The target is a CesD/SycD/LcrH family type III secretion system chaperone from Salmonella enterica.

Target sequence: MINDDNAGLSGVDVDELIKAIHGGATLKTLNGISDEVMDELHNMAYAFYQNEKLDEAIALYRFLYIYDFYNAEYAMGIGAILQLKKQYDKAIDFYALAYALSRHDYRPMFYAGECNLMLGKLIQAKECFKIVKEESDEKSLTDKAEIYLNVINERCGDFKSDEEMKNVHGNE

Starting minibinder: MSKEKADKILEEWREIAKKAFDIYINYKYSDYSEEEREYLKKIADKQIDEDIEDLRKKVYKELD

Folding the sequences together gives this model.
Amino acid sequence: MINDDNAGLSGVDVDELIKAIHGGATLKTLNGISDEVMDELHNMAYAFYQNEKLDEAIALYRFLYIYDFYNAEYAMGIGAILQLKKQYDKAIDFYALAYALSRHDYRPMFYAGECNLMLGKLIQAKECFKIVKEESDEKSLTDKAEIYLNVINERCGDFKSDEEMKNVHGNE
Amino acid sequence: MSKEKADKILEEWREIAKKAFDIYINYKYSDYSEEEREYLKKIADKQIDEDIEDLRKKVYKELD
């Protein structure tokens, strides 16, 4: 197996192919793997994830994802595993997809904020945490987002405008 | 979408599916012999190849 399974199949590529087939139909609607086998795969993926067998976990979550694309939980799982593997730019792509597929779940936005912070993209991280703080109704999540915002603002106290912050980070 | 890009995506899907079922077979049938598990993997690989080729035909029809 080449190293591309750690690189991740982008949500844009999957969405384009699904739209090319039947305007949004997933592999699940086109091919019939039994619900029992799908449940077993999901249970195994979660068990591998809990035991920190991340390569096995992501391999199974990637299959679940391409088979049932519109299930935001699979995109979220891939993002979480990629974040643990420190592939932050790819994790952000899957968190963005999970956010788009779900409604009123701000956890992917919060985790995308963490990934942007690890990449040194302070403007993007601040924007993510601000959205969580202002729009989520989950107190524990907004409290965490506010902590990150305070840390970012303390580090960037000399940069009071979005223009000044953009100039610091340039073309990253 | 070009047919070349679609083919690349479909080949990635083929590899993803084969890897997933290799793991599934090793875990679920761990009490089978290695020869029996390899036979099951060959059956799964053949089914996956057929499914991917069926998808390719549908994708090509929509791209034409």

All structures and outcomes here come from computation, not experiment.

Problem. The first design changes A to E at position 6 and E to R at position 15, where the old residues only graze target L17 and M1, respectively. Is it predicted to bind more strongly, more weakly or the same?

Solution. Much more weakly. No reliable complex emerges, so the starting design remains the incumbent. Such faint original contacts explain little, and neither substitution can be blamed alone.

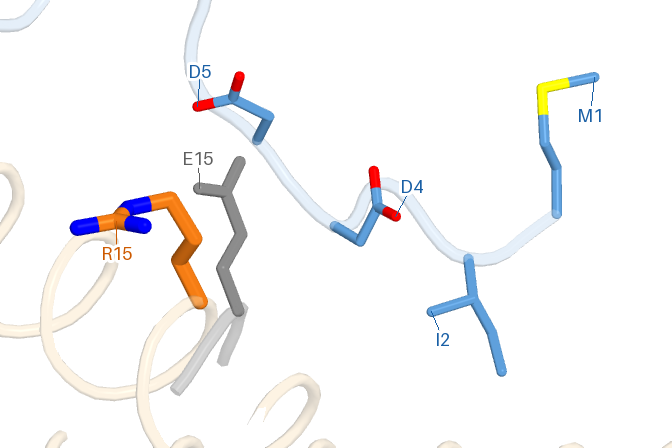
E to R at position 15 near target M1, I2, D4 and D5, with the old side chain gray, the new one orange and the target blue. Here and below, any dashes link polar atoms that lie close in one sampled model; the text follows the consensus of the predictions, so the two can differ.

Problem. Binder A17 rests against target F63. Does A to D at position 17 weaken predicted binding?

Solution. Yes, greatly, and the binder finds no dependable placement. Burying a carboxylate against an aromatic ring probably strips away its water without supplying a polar partner.

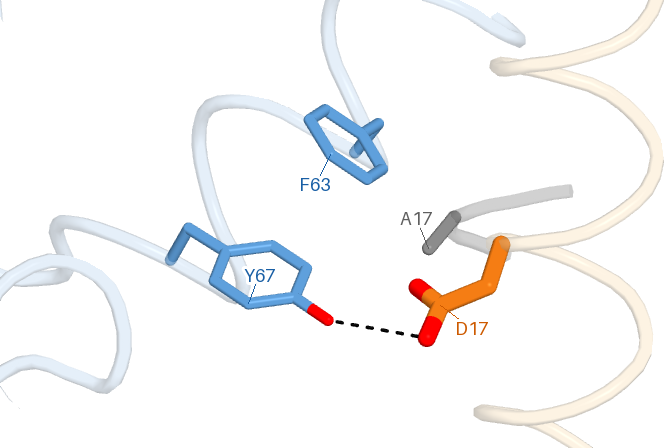
A to D at position 17, with target F63 and Y67.

Problem. Binder Y27 lies against target M44, and binder K28 forms a salt bridge with target E40. Does Y to Q at position 27, with K to Q at position 28, outperform the incumbent in predicted binding?

Solution. No, it underperforms. Q27 still meets target M44, but Q28 only brushes target E40 and M44. The lost salt bridge is a plausible cause, though the substitutions are not separated.

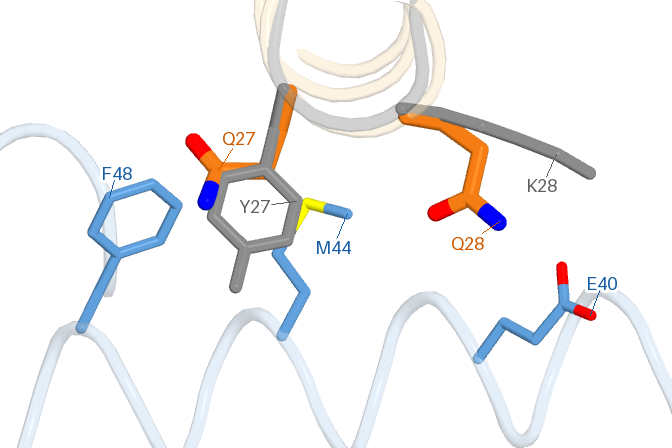
Y to Q at position 27 and K to Q at position 28, with target E40, M44 and F48.

Problem. Binder I9 sits against target D13 and L17. True or false: I to K at position 9 changes predicted binding very little.

Solution. False; it deteriorates, and the model cannot settle on a complex. Lysine might seem a good partner for target D13, but the branched hydrocarbon covering target L17 probably matters more.

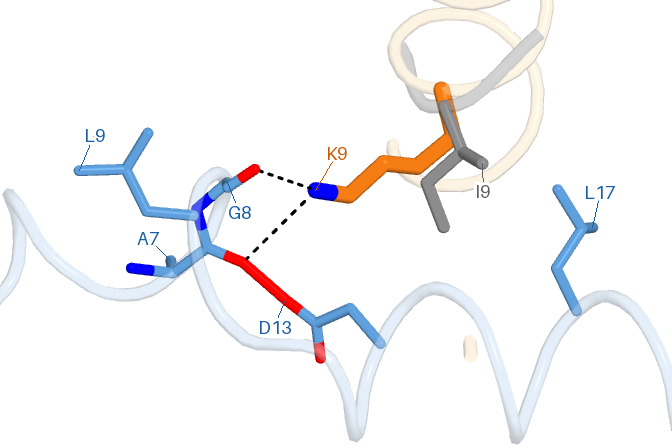
I to K at position 9, with target G8, D13 and L17.

Problem. On the binder's second helix, D51 grazes target N31, and E62 touches target A20 and I21. What is the verdict on D to N at position 51 with E to R at position 62?

Solution. Favourable: predicted binding improves, and this design becomes the incumbent. N51 still just reaches target N31, while R62 keeps only target A20. The contacts do not explain the gain. Shedding negative charge may suit this acidic target, but neither substitution earns the credit alone.

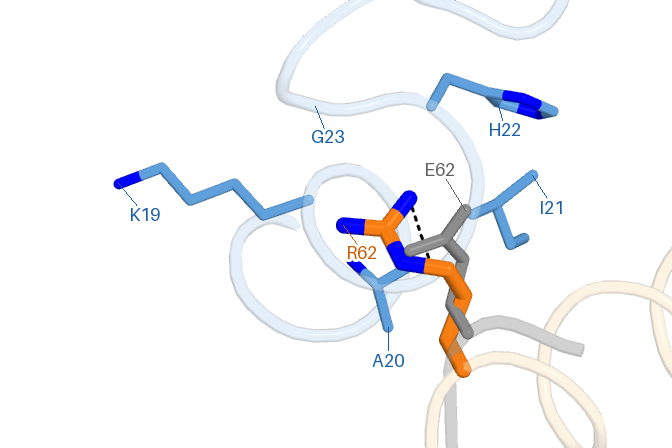
E to R at position 62, with target A20, I21 and H22.

Problem. Binder A17 offers target F63 only a methyl group. True or false: A to F at position 17 is expected to favour binding.

Solution. True, and the substitution joins the incumbent. F17 reaches target L27, F63, I66 and Y67, although binder I16 loses touch with target F63. The ring appears to fill a hydrophobic hollow that alanine leaves mostly empty and aspartate suits poorly.

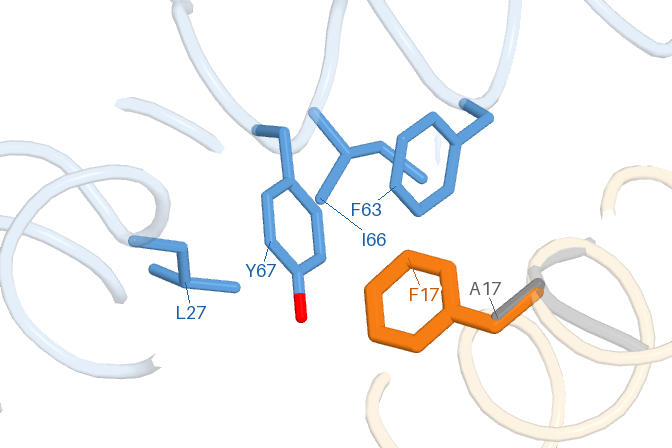
A to F at position 17, with target L27, F63, I66 and Y67.

Problem. Binder F17 now nestles among target L27, F63, I66 and Y67. Where does F to L at position 17 belong in the prediction: stronger binder, weaker binder or no change?

Solution. A much weaker binder. Leucine keeps target F63 and Y67 but misses target L27 and I66. Hydrophobicity alone seems insufficient; the site apparently rewards the reach and flat face of a ring.

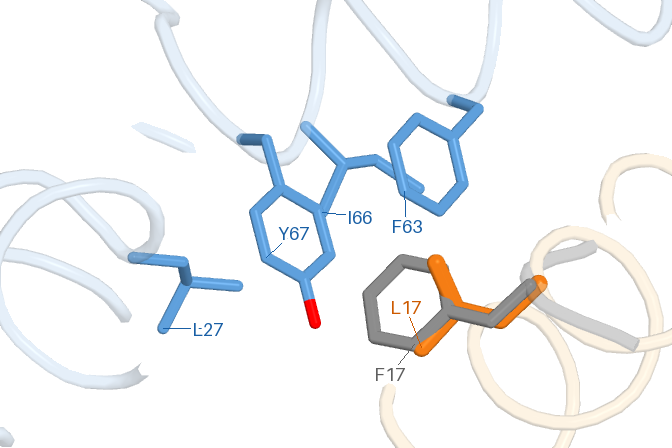
F to L at position 17, with target L27, F63, I66 and Y67.

Problem. Binder K5 pairs with target D13, while binder Y24 hydrogen-bonds to target E40 and leans on target L41 and M44. Does K to E at position 5, with Y to W at position 24, weaken predicted binding?

Solution. Yes, severely, leaving no trustworthy complex. Glutamate could repel target D13, and tryptophan is bulkier than tyrosine and lacks its hydroxyl. Either or both could be responsible.

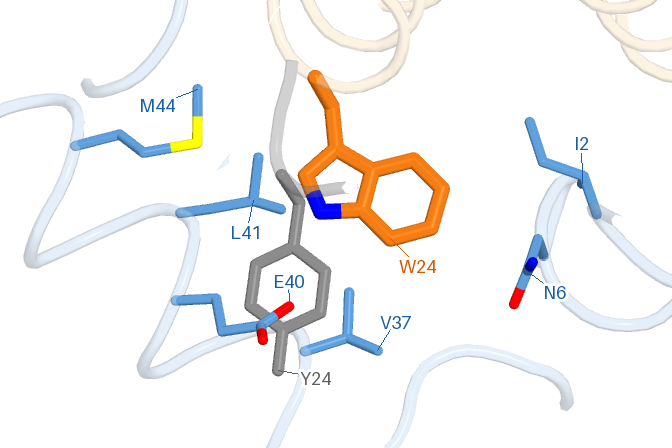
Y to W at position 24, with target V37, E40, L41 and M44.

Problem. In the incumbent, binder I9 contacts target G8, D13 and L17. Is it correct that I to E at position 9 is predicted to bind better?

Solution. Incorrect; it falls far behind. E9 still touches target L17 but brings its negative charge close to target D13. Binder I16 regains target F63, yet binder F17 loses target Y67, and the hydrogen bonds from binder M1 to target E16 and binder W13 to target G8 disappear. Since lysine also fares badly, this position probably needs a nonpolar side chain, with repulsion an added cost here.

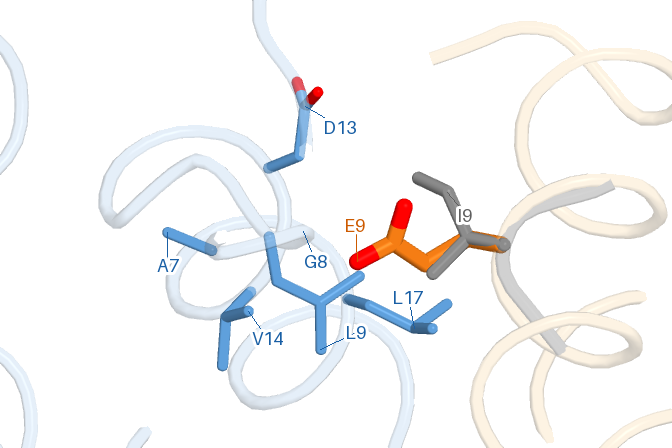
I to E at position 9, with target G8, D13 and L17.

Problem. Binder W13 hydrogen-bonds to the backbone of target G8 and lies among target V14, L17, L27 and I66. True or false: W to F at position 13 makes little difference to predicted binding.

Solution. False; it declines. F13 keeps most of that packing and trades target V14 for L9, but it cannot make the hydrogen bond. Neighbouring contacts also shift, and binder M1 loses its backbone bond to target E16. Tryptophan's size and ring NH probably both help.

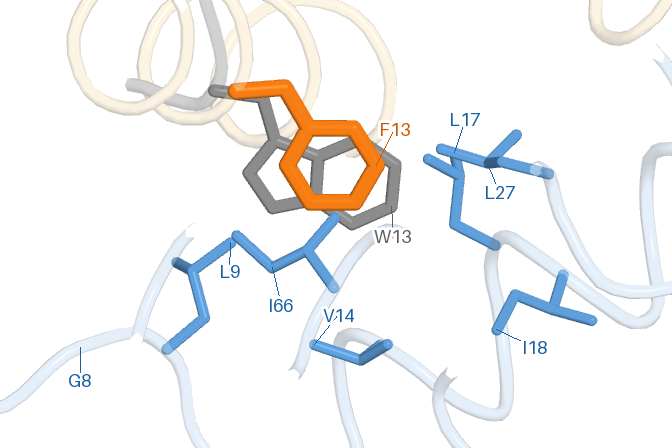
W to F at position 13, with target G8, L9, V14, L17, L27 and I66.

Problem. Binder W13 combines that same hydrophobic packing with its bond to target G8. What is the verdict on W to Y at position 13?

Solution. Very unfavourable, with much weaker predicted binding. Y13 touches the same target residues as phenylalanine and makes no bond to target G8, while binder I9 slips off target G8 and L17. The hydroxyl may be stranded in nonpolar surroundings, which would explain the larger loss.

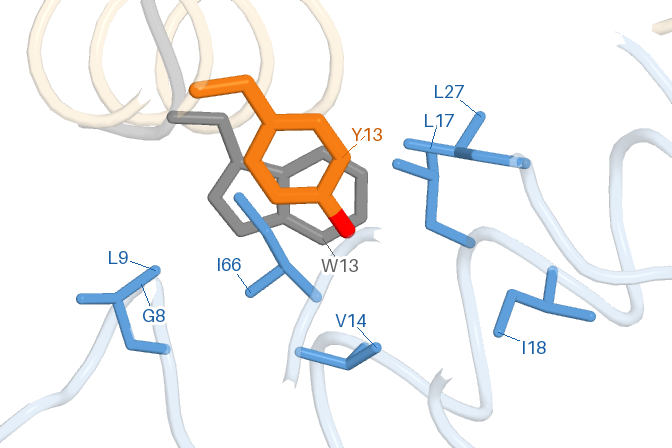
W to Y at position 13, with target G8, L9, V14, L17, L27 and I66.

Problem. Binder K5 makes a salt bridge with target D13, and binder E12 skims target G8. True or false: K to S at position 5, with E to D at position 12, is predicted to favour binding.

Solution. False; it is predicted to disfavour binding. D12 settles against target A7 and G8, but S5 holds no lasting contact, and the bond from binder M1 to target E16 goes. Losing the salt bridge may outweigh the new packing, though position 5 is never changed alone.

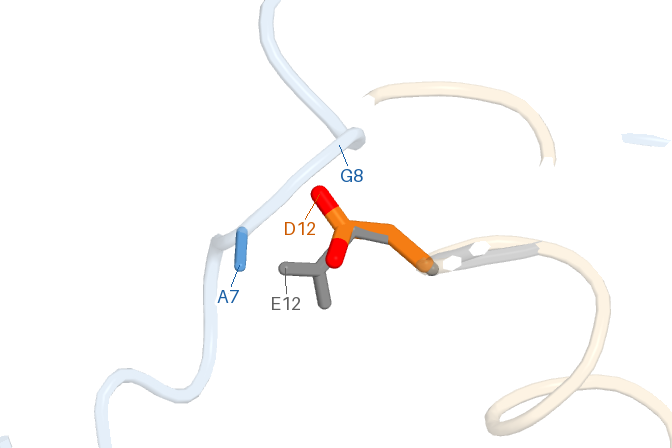
E to D at position 12, with target A7 and G8.

Problem. Binder F17 contacts target L27, F63, I66 and Y67, and binder K19 rests on target A59. Sort F to L at position 17, with K to W at position 19, by predicted binding: stronger, weaker or unchanged?

Solution. Far weaker, with no credible placement. Leucine at position 17 is already costly alone, so we learn only that tryptophan at position 19 does not rescue it.

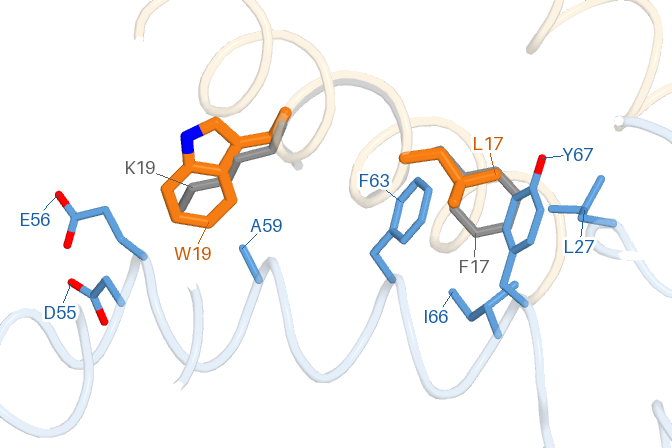
F to L at position 17 and K to W at position 19, with target A59, F63, I66 and Y67.

Problem. Binder A20 sits against target F63. Does A to S at position 20 make a weaker predicted binder?

Solution. Yes, much weaker. S20 keeps target F63 and even adds a hydrogen bond to the backbone of target A59, so the contacts alone do not explain the drop. That bond may fail to repay the cost of burying a hydroxyl, and serine also favours helices less than alanine does.

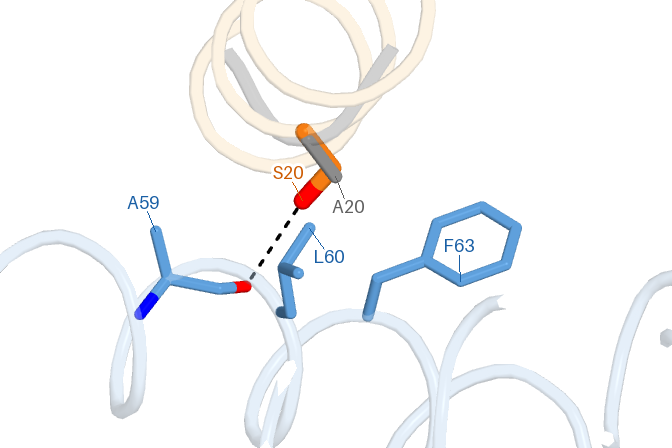
A to S at position 20, with target A59, L60 and F63.

Problem. Binder L10 touches target L17. Is it correct that L to F at position 10 beats the incumbent in predicted binding?

Solution. Incorrect; it trails badly. F10 still meets target L17, and binder E12 and I16 pick up target L9 and F63, respectively. However, binder I9 and W13 lose their hold on target G8, and binder F17 loses target Y67. The larger ring may nudge the helix out of its best fit.

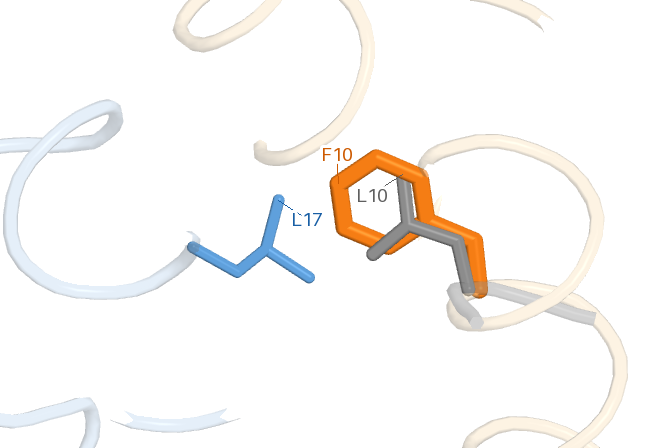
L to F at position 10, with target L17.

Problem. Binder S2 has no persistent target contact, and binder Y27 lies on target M44. True or false: S to T at position 2, with Y to K at position 27, barely changes predicted binding.

Solution. False; it improves, and both substitutions are kept. T2 stays clear of the target and K27 still meets target M44, so the contacts offer no explanation. Lysine's hydrocarbon stem may replace the ring while its charge suits the acidic target, but its contribution is not isolated.

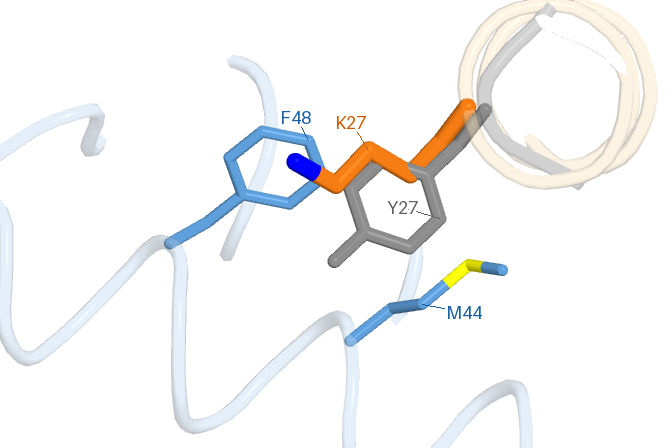
Y to K at position 27, with target M44 and F48.

This last incumbent is the best design overall, with a confidently modelled interface and far better predicted binding than the start. It carries S to T at position 2, A to F at position 17, Y to K at position 27, D to N at position 51 and E to R at position 62.

Final sequence: MTKEKADKILEEWREIFKKAFDIYINKKYSDYSEEEREYLKKIADKQIDENIEDLRKKVYKRLD

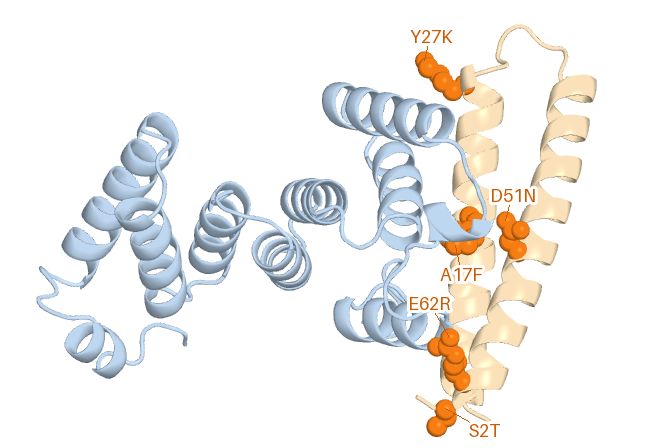
The final complex, with the target pale blue, the binder pale orange and the side chains that differ from the start as orange spheres.

What does this target want from a binder? The predictions favour a closely fitted hydrophobic face on the first helix: I9 and L10 against target L17, W13 bonded to the backbone of target G8, F17 against target F63, I66 and Y67, and a small, nonpolar A20 over target F63. Binder I16, F21 and I23 extend this face, with L55 and V59 on the second helix, though none is varied here.

Around it, the favoured designs keep binder K5 paired with target D13, and binder Y24 and K28 with target E40. They also carry more positive charge than the start, although all this evidence comes from paired substitutions. The predictions argue against charge at position 9, extra bulk at 10, smaller rings at 13, aspartate or leucine at 17, and serine at 20.